# Reading a nanobody interface on an SCP domain-containing protein

The surface covered by this nanobody is a patchwork of helices and loops on an SCP domain-containing protein from Sorangium cellulosum. The helical part mixes acidic side chains with a methionine and a tyrosine, while the loops add a proline, an alanine and a lysine.

Target sequence: MGGASTGGEPAGGSSESAGTASGGASAGAGGANGGAGGASGGAGGASGGTGGGGACVKNLACKLDPPPSTGDLAQDCVDRINQFLTQCACLPALKRREDGEACANEMAKYDAEHNMAHAGIRAKICEPGGSQNSCPGYSSNKQVIGLCMQQMWDEGPPPTADCTGDCYEMYGHFINMTDDSVTQVACGFYTTSSGKVWAVQNFTR

Starting nanobody (VHH): QVQLQESGGGLVQAGGSLRLSCAASGSISIGGKVTWYRQAPGKQREWVATMNGKGKTLYASSVEGRFTLSRDNAKNTVYLQMNSLKPEDTAVYYCNLRNSYGEYWGQGTQVTVSS

Residues are numbered sequentially along each chain, not by an antibody scheme. All structures here were predicted by computer, and every outcome is a calculation on the modelled interface, not a measurement.

In the starting model, the nanobody's CDR2 gathered around target M170, with framework W47 resting against target P159. CDR1 reached the backbone of target D154 and E155, and CDR3 met the loop carrying target A61 and K63. Each design below was made from the running best and compared with it.

## 1. Position 56 in CDR2 and position 102 in CDR3

K56→I/G102→P made the modelled interaction weaker. Binder K56 had formed salt bridges with target D166 and E169 and lain against M170, while G102 only brushed target K63. The variant could not be placed reliably on the target. Isoleucine cannot pair with acids, and proline restricts a backbone that glycine leaves flexible, so either mutation could have been responsible.

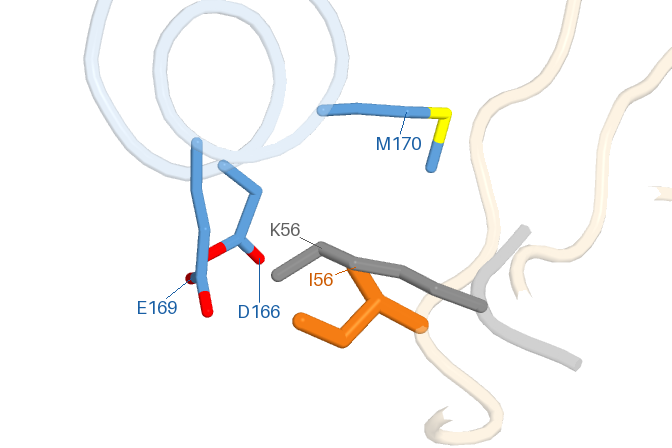
K56→I near target D166, E169 and M170, with the old side chain gray, the new one orange and the target's residues blue. The close-ups each come from a single predicted structure, whose polar contacts are dashed; only those that persist from model to model count as bonds in the text.

## 2. Position 58 in CDR2 and position 98 in CDR3

L58→F/R98→F scored far below the running best. Binder L58 had nestled against target D166, C167 and M170. R98 had hydrogen-bonded to the backbone of target L60 and G156 and leaned on A61. No trustworthy pose emerged with the two phenylalanines. One ring may have crowded the leucine's site, and the other could not donate arginine's hydrogen bonds, but their effects could not be separated.

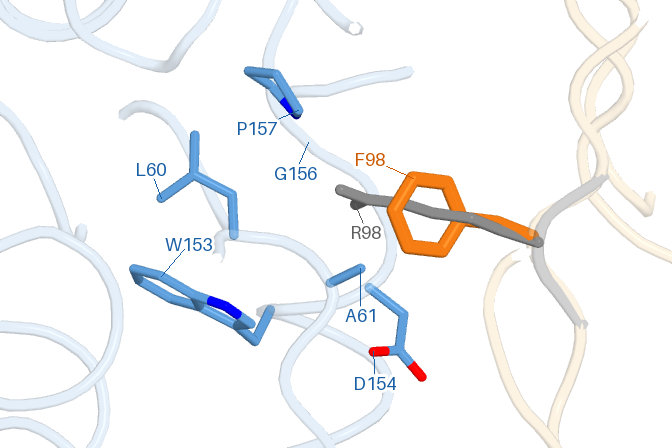
R98→F, with the variant laid onto the earlier pose near target L60, A61, D154 and G156.

## 3. Position 58 in CDR2

With L58→S alone, the modelled interaction became much weaker. Serine is too short and polar to replace leucine's nonpolar contact with target C167 and M170. The variant's placement was uncertain, so lost packing is an inference, though the cost clearly traced to this position.

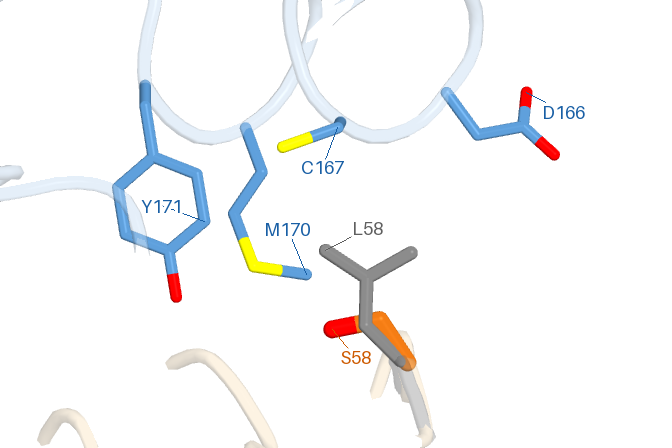
L58→S, with the variant laid onto the earlier pose beside target D166, C167, M170 and Y171.

## 4. Position 56 in CDR2

K56→R scored below the running best. Arginine kept the positive charge that had paired with target D166 and E169, yet the prediction settled on no dependable pose. Charge alone was evidently not enough. Lysine's slim chain and compact tip may have suited the space beside M170 better than either a broad guanidinium group or a branched isoleucine.

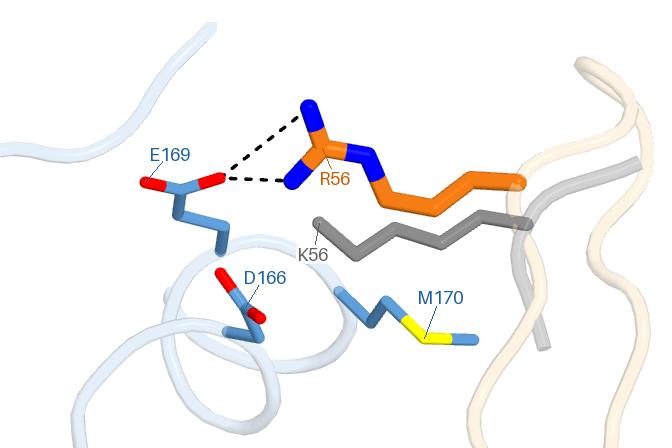
K56→R beside target D166, E169 and M170.

## 5. Position 58 in CDR2

L58→E weakened the modelled interaction sharply. The mutation replaced a hydrophobic contact with a negative charge near target D166, where repulsion would be expected, although no reliable pose was available to confirm it. Taken with the serine and phenylalanine designs, this suggested a site suited to a medium-sized aliphatic side chain.

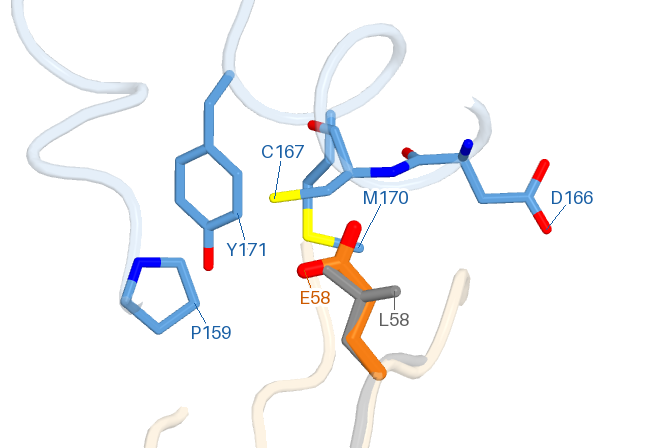
L58→E, with the variant laid onto the earlier pose near target P159, D166, C167 and M170.

## 6. Position 102 in CDR3

The design carrying G102→S fell below the running best. Binder G102 had only grazed target K63, and the serine variant had no convincing placement, so contacts did not explain the loss. Glycine may have allowed a CDR3 conformation that other residues disfavor, which would also fit the earlier proline design.

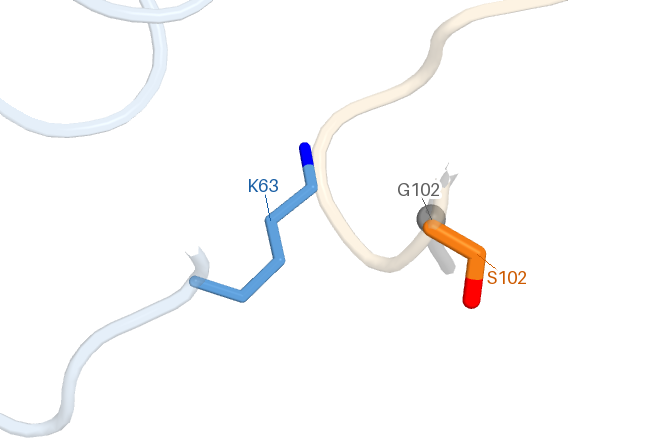
G102→S, with the variant laid onto the earlier pose next to target K63.

## 7. Position 52 in CDR2 and position 103 in CDR3

N52→Y/E103→H left the modelled interaction far weaker. Binder N52 had sat against target M170, whereas E103 made only glancing contact with A61. The variant's position on the target was unresolved. Tyrosine might have been too bulky beside the methionine, but the loss of a negative charge in CDR3 could also have mattered.

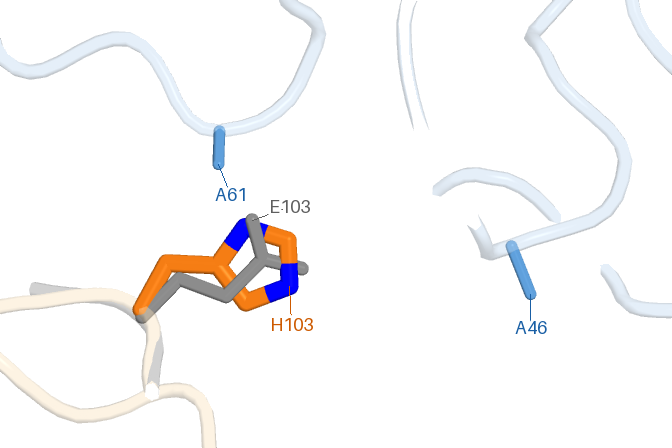
E103→H, with the variant laid onto the earlier pose near target A46 and A61.

## 8. Position 54 in CDR2

K54→R scored about level with the running best. Binder K54 had no consistent partner, while the arginine hydrogen-bonded to the backbone of target S5. The pose shifted, and binder R98 gained packing and a salt bridge with target D154. These additions brought no net benefit, perhaps in part because S5 lies in a glycine-rich stretch that is probably mobile. The mutation was not kept.

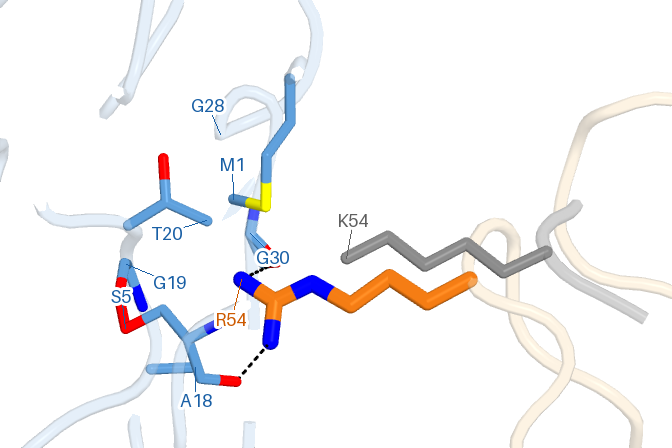
K54→R near target S5, A18, G19 and T20.

## 9. Positions 99 and 101 in CDR3

For N99→L/Y101→I, the modelled interaction got weaker. Binder N99 had made a backbone hydrogen bond to target K63, which Y101 touched only lightly. Leucine could in principle keep a backbone bond, so the old contacts offered no direct explanation, and the new pose was too uncertain to read. The hydrophobic pair may have altered the loop's shape.

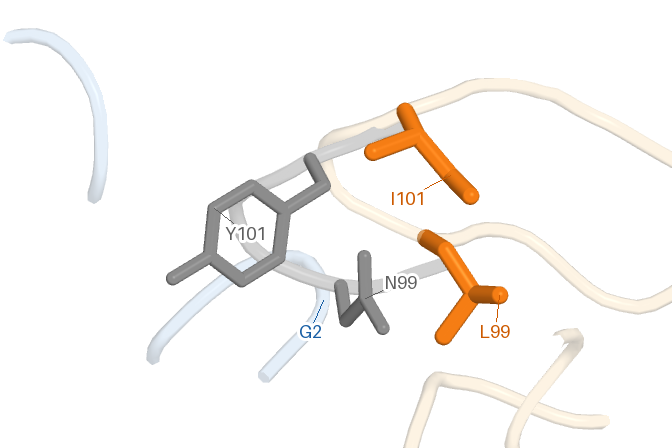
N99→L/Y101→I, shown with target G2.

## 10. Position 33 in CDR1

K33→M made the modelled interaction stronger. Binder K33 had hydrogen-bonded to the backbone of target D154 and E155. In a shifted pose, methionine instead packed against E155 and Y171. A flexible, uncharged chain can fit along an aromatic ring and the carbon portion of a glutamate without the cost of stripping water from a charge. That probably outweighed the lost hydrogen bonds, and this design became the running best.

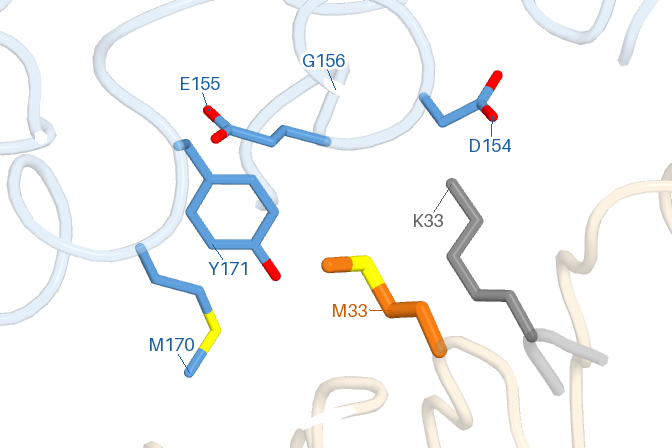
K33→M among target D154, E155, M170 and Y171.

## 11. Position 53 in CDR2 and position 98 in CDR3

Adding G53→P/R98→S lifted the design far above the running best. Binder R98 had been hydrogen-bonded to the backbone of target G156, and the much smaller serine bonded to target K63 instead. Neither glycine nor proline at 53 had a lasting target contact.

The pose moved again: binder M33 and N52 gained packing on target M170, while T50 and L58 lost theirs. Proline may have stiffened CDR2, and serine may have removed bulk and a like charge near K63. Neither was tested alone, so the credit belonged to the pair. Both joined M33 in the new running best.

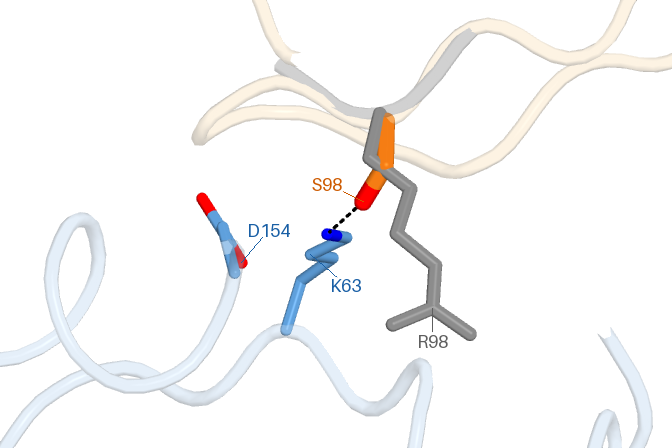
R98→S near target K63 and D154, with the old binder laid onto the new pose.

## 12. Position 54 in CDR2

K54→F scored well below the running best, by a wide margin. Binder K54 now skimmed target A4 and A18. Phenylalanine packed against target Q151, M152, E155 and H173, but with the nanobody in a different pose. The ring's new contacts apparently did not make up for abandoning the previous arrangement.

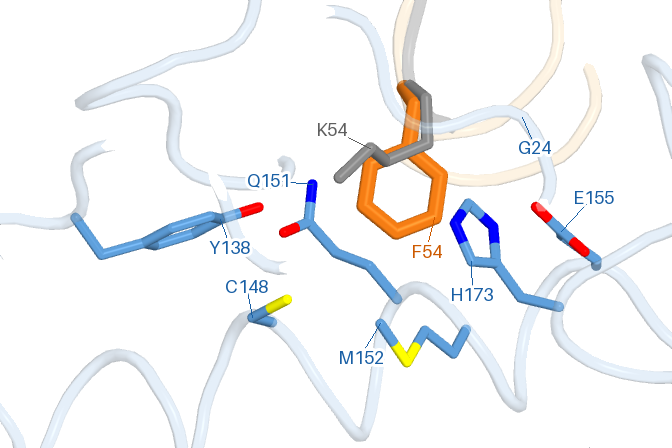
K54→F near target Q151, M152, E155 and H173, with the old binder laid onto the new pose.

## 13. Position 57 in CDR2 and position 100 in CDR3

The modelled interaction was much weaker after T57→W/S100→D. Binder T57 had been at the fringe of target M170, and S100 had lightly touched K63, L147, Q150 and D154. The variant could not be positioned with confidence. Aspartate may have been repelled by D154, or tryptophan may have disturbed CDR2.

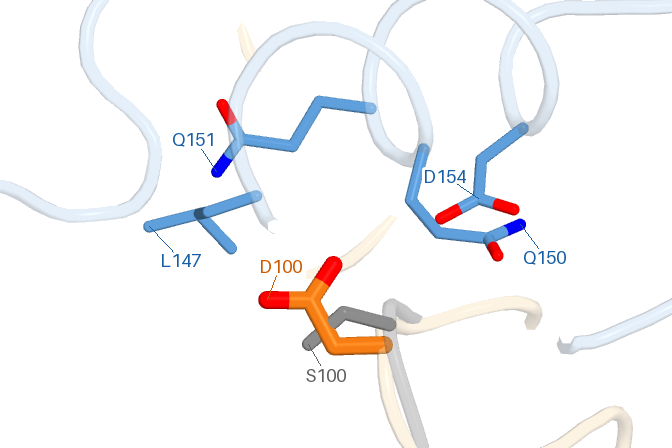
S100→D, with the variant laid onto the earlier pose by target L147, Q150, Q151 and D154.

## 14. Position 54 in CDR2

K54→W came in below the running best. The pose shifted, and lysine's faint contacts with target A4 and A18 gave way to an equally faint one with S14. Since arginine had been neutral and both aromatics were unfavorable, this peripheral position seemed to prefer a flexible, charged side chain that is comfortable in water.

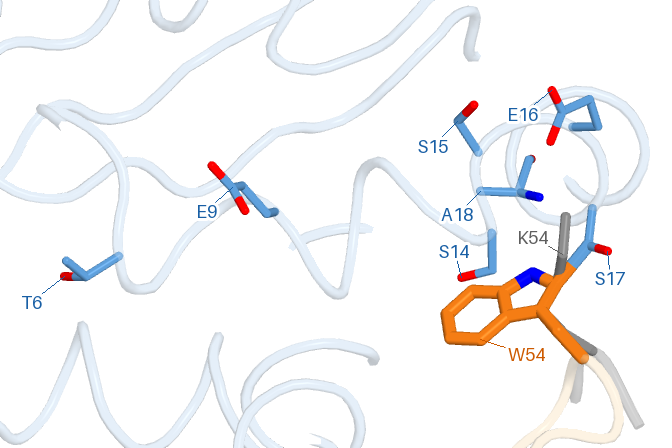
K54→W near target S14, S15 and A18.

## 15. Position 57 in CDR2 and position 102 in CDR3

T57→F/G102→D greatly weakened the modelled interaction. The original binder residues had only marginal contact, T57 with target M170 and G102 with K63. Aspartate might have been expected to attract that lysine, but no credible pose resulted. The loss was consistent with a need for glycine at 102, although the aromatic at 57 could have contributed.

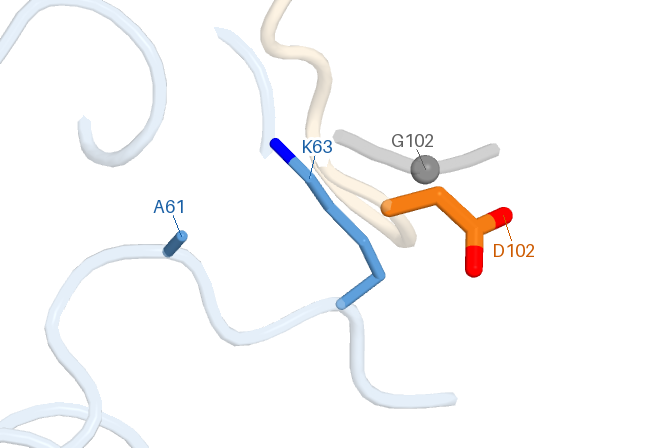
G102→D, with the variant laid onto the earlier pose beside target A61 and K63.

## 16. Position 50 in CDR2 and position 98 in CDR3

T50→I/S98→R scored far below the running best. Binder T50 had hydrogen-bonded to target Y171, and S98 to K63. Isoleucine packed against P159, M170 and Y171 instead, while the restored arginine bonded to the backbone of E155.

As the pose shifted, binder K56 gained packing and a salt bridge with target D166, and L58 regained M170. However, M33 lost its packing on E155 and M170, and K56 its packing on E169. The two small hydroxyl residues may have held a better overall fit, but this design could not show which mattered more.

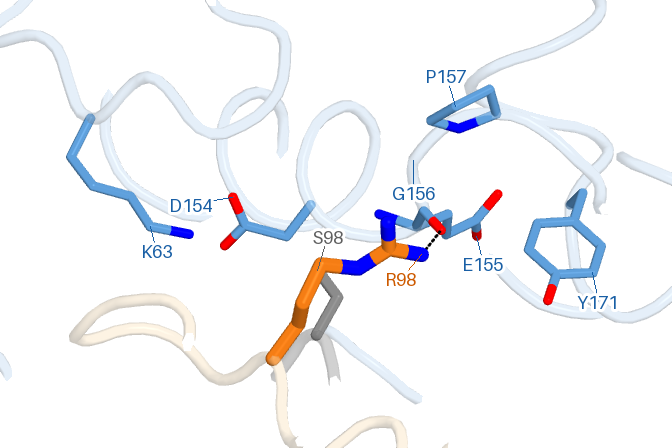
S98→R among target K63, D154, E155 and G156.

## 17. Position 52 in CDR2

N52→H produced a far weaker modelled interaction. Binder N52 had rested on target M170, and the histidine variant had no well-defined pose. Histidine is also polar, but its ring is larger and more rigid than an amide. As with the earlier tyrosine, it may not have fitted.

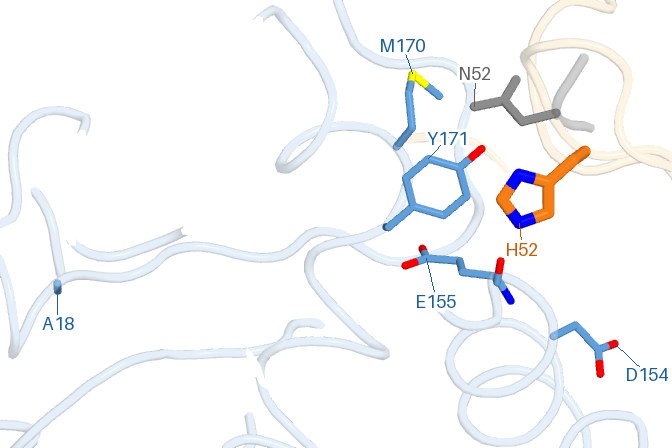
N52→H near target E155, M170 and Y171.

## 18. Position 52 in CDR2

N52→A also dropped far below the running best. Alanine would offer less surface to target M170 than asparagine had, and the variant's placement was again unreliable. With both larger and smaller replacements faring badly, crowding could not be the whole explanation. Asparagine's particular size and polarity probably served both the contact and the shape of CDR2.

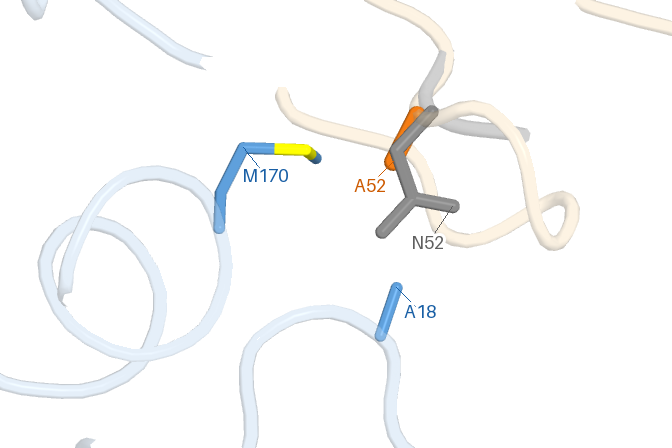
N52→A, with the variant laid onto the earlier pose near target A18 and M170.

## What the predictions favor on this target

The best design overall was design 11, carrying K33→M/G53→P/R98→S. It scored far above the starting nanobody, though its predicted interface was only moderately confident.

Final sequence: QVQLQESGGGLVQAGGSLRLSCAASGSISIGGMVTWYRQAPGKQREWVATMNPKGKTLYASSVEGRFTLSRDNAKNTVYLQMNSLKPEDTAVYYCNLSNSYGEYWGQGTQVTVSS

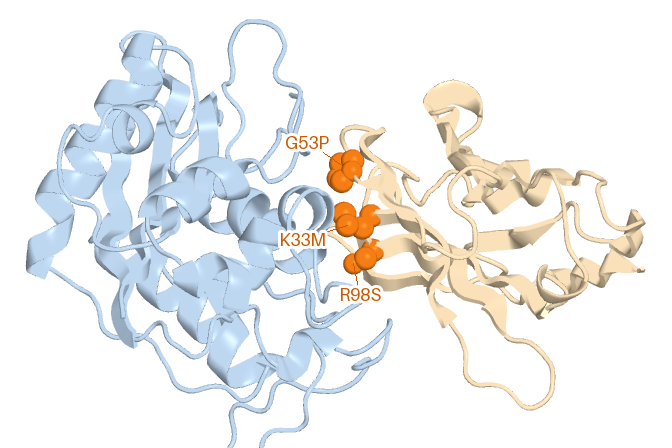
The whole final complex, with the target pale blue, the binder pale orange and the side chains that differ from the start as orange spheres.

The modelled interface centers on target M170 and Y171. Here the predictions favor a flexible, nonpolar methionine at binder position 33, which also packs on E155, and asparagine at 52 against M170. Binder T50 supplies a hydroxyl to Y171. Around this core, they favor lysine at 56 for a salt bridge with target E169 and leucine at 58 against D166 and C167, while framework W47 covers P159.

On the target's loop, binder S98 and the backbone of N99 hydrogen-bond to K63, and E103 rests on A61. A small polar residue at 98 is favored together with proline at 53, although their separate contributions are unknown. Glycine at 102 appears worth keeping despite its minimal contact.

The predictions argue against polar or acidic residues at 58, larger or smaller residues at 52, arginine at 56 and aromatics at 54. Aromatics at 57 and 58, isoleucine at 50 and aspartate at 100 are also suspect, but appeared only alongside other mutations. New contacts at a mutated position are not enough by themselves: the models favor side chains that fit the patch around M170 and Y171 while CDR3 keeps its hold on K63.